# Antibody variants against UPF0102 protein DVS28_a3416

The target is UPF0102 protein DVS28_a3416 from Euzebya.

Target sequence: MHDRQQLGAHGEALAADHLRAAGHEILHRNWRTSVEGVRGELDLVTRDRDTLVVVEVKTRRSTLAGTASEAVGWQKRRRLRRLTGLYLAEHPHRGPVRGDVVALDLADDGRWAITHHRGVW

Starting Fv, with heavy (HC) and light (LC) chains each numbered sequentially: VH: QVQLVQSGAEVKKPGASVKVSCKASGYIFSYAAFHWVRQAPGQGLEWMGRIDWKKGKTKYAPRLQDRVTMTRDTSTSTVYMELSSLRSEDTAVYYCARYGNPTGDYWGQGTTVTVSS VL: DVVMTQSPLSLPVTLGQPASISCKSSQSLSDNTTVTYLNWFQQRPGQSPRRLIYWASIRASGVPDRFSGSGSGTDFTLKISRVEAEDVGVYYCMQDFQAPYTFGQGTRLEIK

A model of the two together, with the target as the first chain:
Amino acid sequence: MHDRQQLGAHGEALAADHLRAAGHEILHRNWRTSVEGVRGELDLVTRDRDTLVVVEVKTRRSTLAGTASEAVGWQKRRRLRRLTGLYLAEHPHRGPVRGDVVALDLADDGRWAITHHRGVW
Amino acid sequence: QVQLVQSGAEVKKPGASVKVSCKASGYIFSYAAFHWVRQAPGQGLEWMGRIDWKKGKTKYAPRLQDRVTMTRDTSTSTVYMELSSLRSEDTAVYYCARYGNPTGDYWGQGTTVTVSS
Amino acid sequence: DVVMTQSPLSLPVTLGQPASISCKSSQSLSDNTTVTYLNWFQQRPGQSPRRLIYWASIRASGVPDRFSGSGSGTDFTLKISRVEAEDVGVYYCMQDFQAPYTFGQGTRLEIK
């Protein structure tokens, strides 16, 4: 059993729950393009009213019981934007498109903290 | 499938100690915490404390901290709660519960502890 | 300690009708994160407690969608849209914002 792998899976499940509670419809999880030679995946693709929202999930174990605040680096932003373009070619959408980050931290007492950064990529 | 199975009912005299076990079947997420909650007859729920699975770190309700000890044994997948210097008001059902699962908790079936002279 | 106050303490309801339970905390259950550390538990007669709602509004796995939670700050509500016979029991709000974690007094839901 891999603790880091399980931590990530738990974080993605909580991110999906948070997004549903915030009114998002989950369209895809861990989406990969059918296009050959393109690697990577979109963690969550959702709809918030008329906006398609692509959500990057960041999960970590906090030793300070603080919040995770994760910027998406330039290279990853480029890859995610490319994957989003491929997603739209396969799943047409009319309306705005937005990139969000959901950061999850697991505290020592087993509680989760979540921070939702809207429109940050 | 995860299940929490607790030790059986106990009858104790005032001043004695009781140790309740809670055995987990199946996988235990390393960062989970186990909590103990009790319920006196006809009363509500009272949180007693927690123990984290990986490090065995504890936090106790201040009301009980001088009398409660929680431990865990990773080799047997078991957590323990010991309450000393028992009083009649300690008569209750004692529950263990596992936190750290994003989609839900698991609760033991409860252990009745009766303290009577 | 954070004091959790429920109302009503006794709630008779006709089958198929809605039910609503209030919970008030003596302080805010949020910090600088986006979560509110408020939970709702159900305890059916003779059974262990079961978490229905966490983060004030998120249903736990396997909880029917007739249950919903709402609220923020210090005021929270559990609603059951259509009460069923299996919903008989005691409902507790609980905060896990800071130790010691504390429960409300409980609301006993009964069918008229």

All structures and shifts in binding described here come from a model's predictions for each variant, not from measurements.

## HC A33H and LC T33F/S57F

HC A33 rests against target D109, while LC T33 grazes target A113 and I114, and LC S57 grazes target A21. With all three enlarged, predicted binding is essentially unchanged, and the starting design remains the running best.

HC H33 meets target D109 and G110, but neither phenylalanine finds much to touch. New hydrogen bonds to target Q6 may be offset by lost polar contacts with D108 and D109.

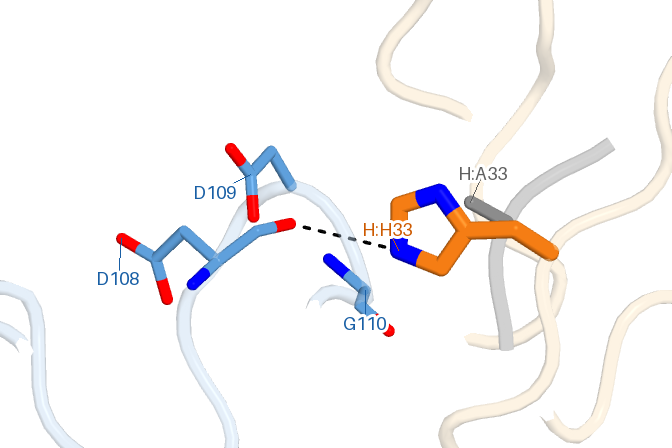
HC A33H beside target D108, D109 and G110, with the old side chain gray, the new one orange and target residues blue. Each close-up shows one of several predicted models, with close polar atoms joined by dashes; the description keeps to bonds found in a majority of the models.

## HC G100Y

HC G100, in CDR-H3, only brushes target H10, G110 and W112. Tyrosine leaves predicted affinity about the same and is not kept.

The new ring lies against target W112, but LC W55 loses its own packing there, so one contact probably just replaces another.

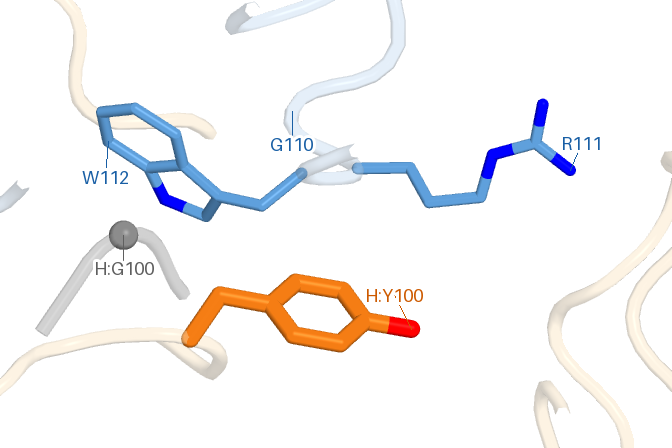
HC G100Y near target G110, R111 and W112, with the earlier binder overlaid on the variant's pose.

## HC G100P

The same lightly engaged glycine becomes proline. Predicted binding holds roughly steady, so glycine stays.

Proline reaches target L106, while LC I58 loses its packing against target A21. These small nonpolar contacts may cancel out.

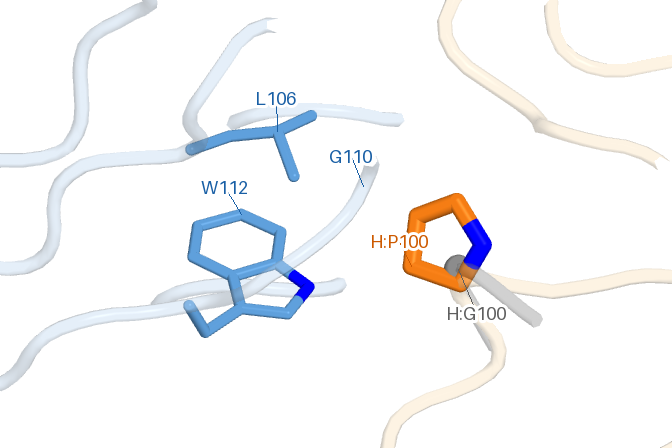
HC G100P with target L106, G110 and W112.

## HC K54N and LC T34I/W55M

HC K54 skims target D3, LC T34 hydrogen-bonds to the backbone of target I114, and LC W55 lies against target L14, W112 and I114. Predicted affinity decreases, and the changes are dropped.

The model cannot place this variant reliably. Losing the broad tryptophan ring or the threonine hydroxyl could be responsible, but their effects are not separated.

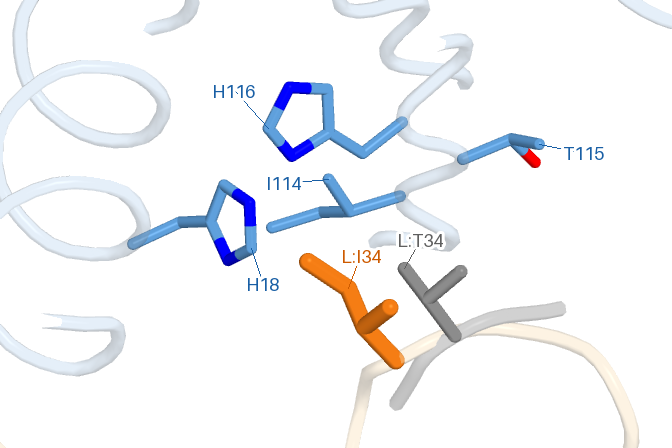
LC T34I with target H18, I114, T115 and H116.

## HC Y31Q

HC Y31, in CDR-H1, sits against target L7, R61 and L106. With glutamine there, the antibody is less likely to bind, by the model, and tyrosine is retained.

No dependable pose emerges. An aromatic ring can cover leucines and the flank of an arginine, a job that the smaller, polar glutamine probably does poorly.

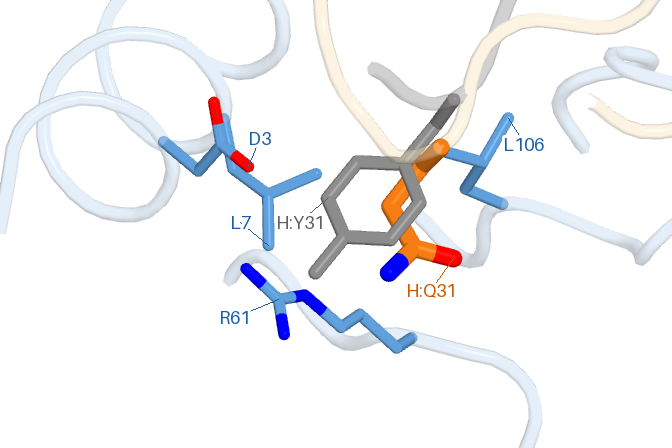
HC Y31Q among target D3, L7, R61 and L106.

## LC T34Q/V35N

These CDR-L1 neighbors both meet the target strand at I114, LC T34 through hydrogen bonds and LC V35 through packing. Predicted affinity increases greatly, making this variant the running best.

LC Q34 contacts target T115 and H116 and hydrogen-bonds to the latter's backbone. LC N35 lies against target A113 and I114 and bonds to the I114 backbone. LC W55 also takes over from LC Y37 in bonding to the backbone of target W112. Amide side chains plausibly suit the exposed backbone groups of this strand, though this variant cannot apportion the credit.

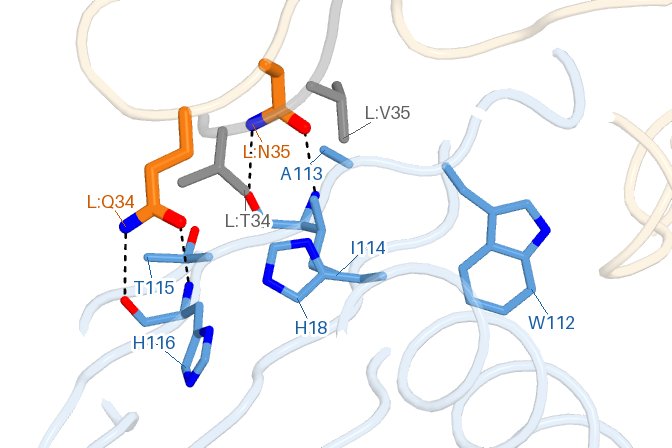
LC T34Q/V35N along target W112 to H116, with H18 also shown.

## HC F29H/S30N/P102Y

HC F29 nestles among target Q6, L7, H10 and L106. HC S30 hydrogen-bonds to target D3, and HC P102 touches target H10, A13 and L14. Predicted binding is sharply reduced, and the running best stands.

The pose is too uncertain to read. Histidine may be too polar for the leucines, or tyrosine too bulky against the helix.

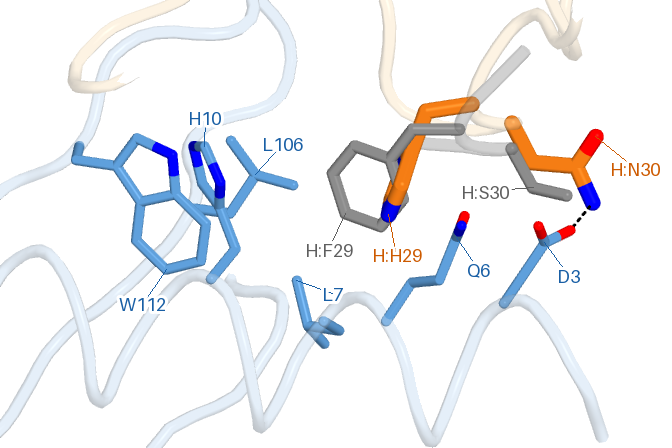
HC F29H/S30N with target D3, Q6, L7, H10, L106 and W112.

## LC Y54V

LC Y54, a framework residue, leans on target L14 and hydrogen-bonds to D17. Predicted affinity is far lower with valine, which is discarded.

Valine makes no lasting contact with the target, and LC Y101 loses its packing against target D109. The short side chain apparently cannot span the gap to the helix as an aromatic ring does.

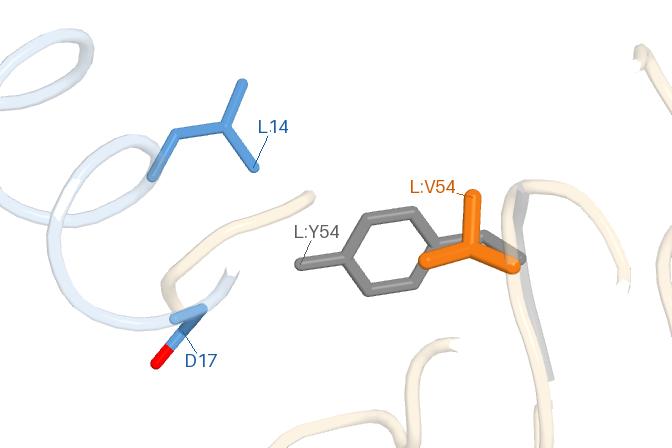
LC Y54V opposite target L14 and D17.

## HC S30D and LC N35F

HC S30 hydrogen-bonds to target D3, and LC N35 to the backbone of target I114. The model finds this variant much less likely to bind, so neither change is kept.

There is no trustworthy pose to inspect. Aspartate would put a negative charge beside target D3, and a phenylalanine side chain cannot hydrogen-bond to the strand. Either could contribute.

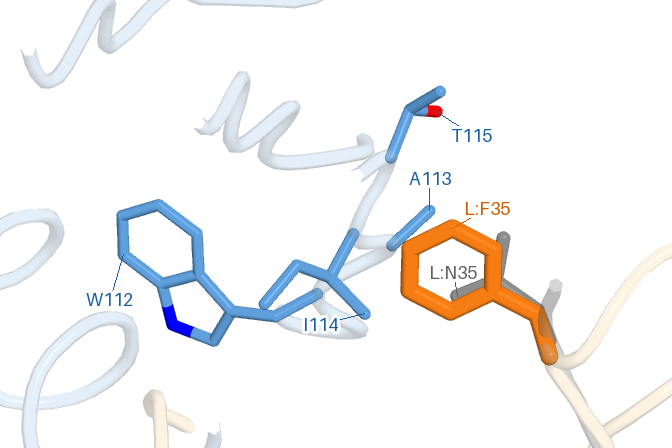
LC N35F near target W112 to T115, with the variant overlaid on the earlier design's pose.

## LC N35W/Y37D/Y101N

LC N35 contacts target A113 and I114, LC Y37 rests on target R111, and LC Y101 packs against and hydrogen-bonds to target D109. Predicted affinity decreases steeply, and all three changes are set aside.

The antibody docks differently: LC W35 meets target R82 and G85, LC D37 forms a salt bridge with target R81, and LC N101 has no stable partner. Disturbing several anchors together probably costs more than the new contacts return.

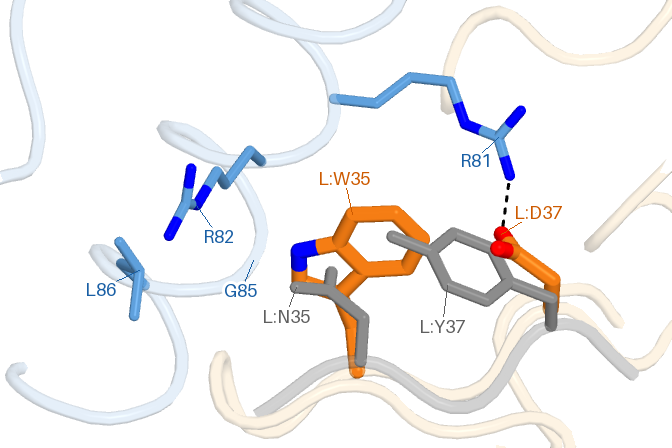
LC N35W/Y37D with target R81, R82, G85 and L86, the earlier binder overlaid on the variant's pose.

## HC Y27A/T103K and LC Y54F

HC Y27 touches target M1 and Q6, HC T103 has no consistent contact, and LC Y54 engages target L14 and D17. Predicted binding is improved, and all three changes join the running best.

HC K103 forms a salt bridge with target D17, while LC F54 gives up the hydrogen bond to that aspartate but keeps its ring on target L14. HC A27 makes no steady contact, and HC P102 gains packing against target W112. The charge pair may more than replace the lost hydroxyl, although no change is tested alone.

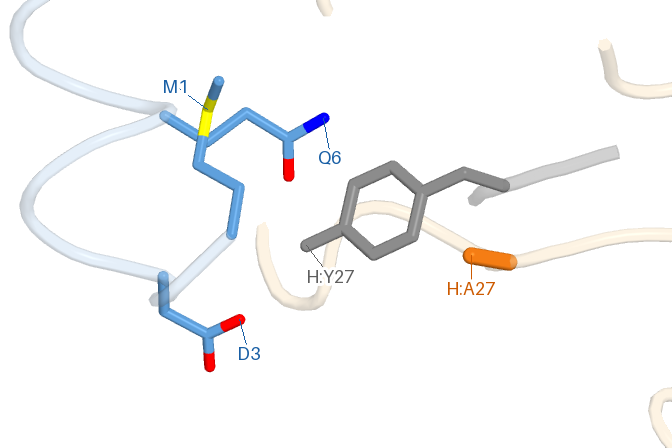
HC Y27A with target M1, D3 and Q6.

## HC A33Y/G100M

HC A33 sits against target D109, and the backbone of HC G100 now hydrogen-bonds to target W112. Predicted affinity is much lower, so both small residues stay.

The model settles on no clear pose. Each position has accepted a larger residue in an earlier background, so size alone is an incomplete explanation. Tyrosine at HC 33, or enlarging both together, may crowd the target loop.

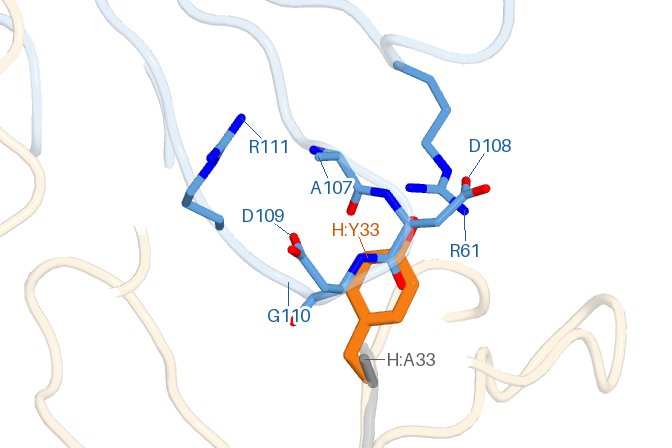
HC A33Y near target R61 and A107 to R111, with the variant overlaid on the earlier design's pose.

## LC D96S

LC D96, in CDR-L3, lies against target R111 and hydrogen-bonds to it through its own backbone. Serine greatly reduces predicted binding and is not adopted.

The new contacts cannot be read with confidence. Since serine could still make the backbone bond, the loss suggests that a negative charge near the arginine matters.

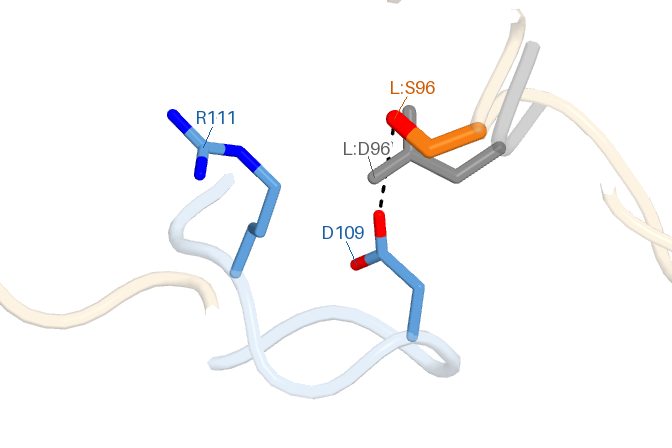
LC D96S with target D109 and R111.

## LC Q34T

LC Q34 contacts target T115 and H116, bonding to the latter's backbone. On returning to the starting threonine, predicted affinity increases, and this variant becomes the running best.

LC T34 keeps the bond to target H116, and both it and LC N35 now pair backbone to backbone with target I114. LC Y37 gains contact with target A113, though HC D52 loses a salt bridge to target R61. Threonine's preference for extended backbones may help the pairing. The result also suggests that LC V35N drove the earlier gain from LC T34Q/V35N.

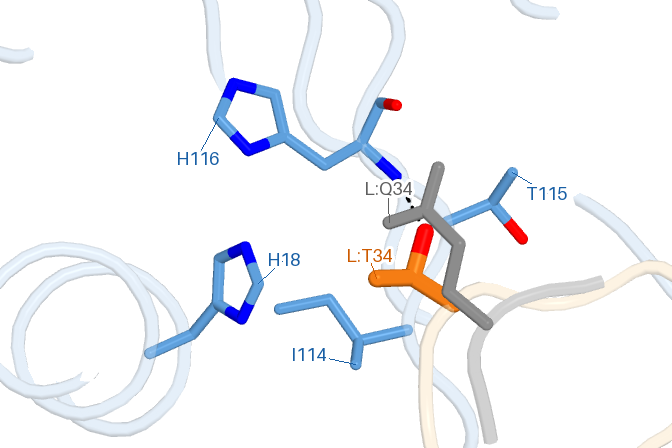
LC Q34T with target H18, I114, T115 and H116.

## HC F29Y and LC T34R/I58R

HC F29 contacts target Q6, L7, H10 and L106, LC T34 pairs with the target strand, and LC I58 now only grazes target D17 and A21. Predicted affinity decreases substantially, leaving the running best in place.

HC Y29 loses both leucines. LC R34 forms a salt bridge with target D105 and a hydrogen bond to T115, and LC R58 touches target A21, but the backbone pairing with target I114 disappears. The added polar contacts probably cannot repay the lost pairing and nonpolar packing.

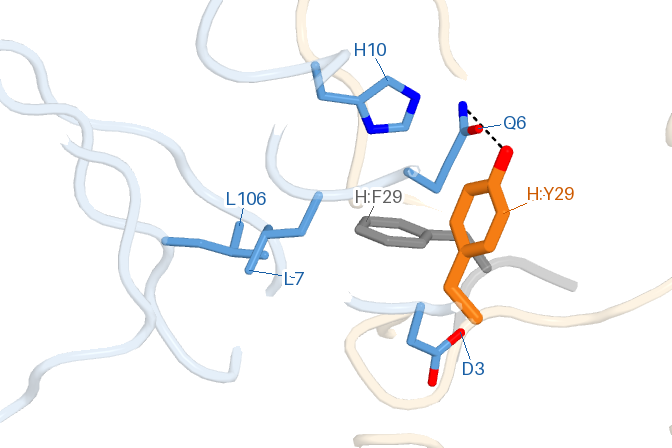
HC F29Y among target D3, Q6, L7, H10 and L106.

## The best design and what the target wants

The best design overall is the LC Q34T variant, which differs from the start by HC Y27A/T103K and LC V35N/Y54F. Its predicted affinity is far higher than the start's, and its interface is modelled with confidence.

Final sequences: VH: QVQLVQSGAEVKKPGASVKVSCKASGAIFSYAAFHWVRQAPGQGLEWMGRIDWKKGKTKYAPRLQDRVTMTRDTSTSTVYMELSSLRSEDTAVYYCARYGNPKGDYWGQGTTVTVSS VL: DVVMTQSPLSLPVTLGQPASISCKSSQSLSDNTTNTYLNWFQQRPGQSPRRLIFWASIRASGVPDRFSGSGSGTDFTLKISRVEAEDVGVYYCMQDFQAPYTFGQGTRLEIK

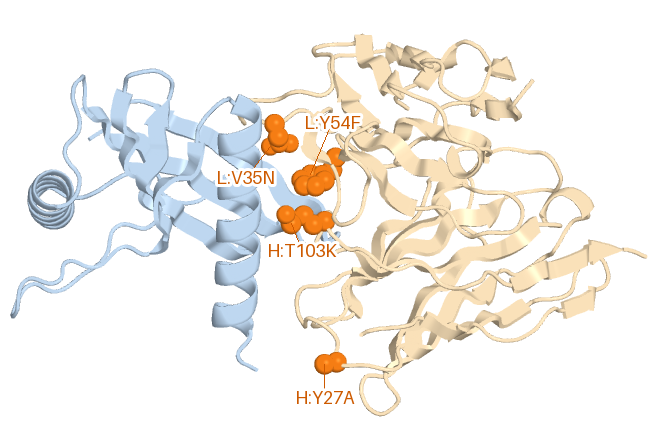
The whole final complex, with the target pale blue, the binder pale orange and side chains that differ from the start as orange spheres.

Along the target strand from W112 to H116, the predictions favor hydrogen bonds to the backbone, supplied by threonine at LC 34 and asparagine at LC 35, with tryptophan at LC 55 packed alongside. Over the target's leucines they favor aromatic rings: HC F29 and Y31 on target L7 and L106, and LC F54 on target L14. They also favor complementary charges, with HC K103 facing target D17 and LC D96 near target R111.

The predictions argue against removing the rings at HC 31 and LC 54 or the acid at LC 96, each costly as a single change. Less directly, combined changes argue against bulky aromatics at LC 35, isoleucine or arginine at LC 34, and an acid at HC 30 beside target D3. Larger residues at HC 33 and HC 100 bring no predicted benefit, so alanine and glycine suffice.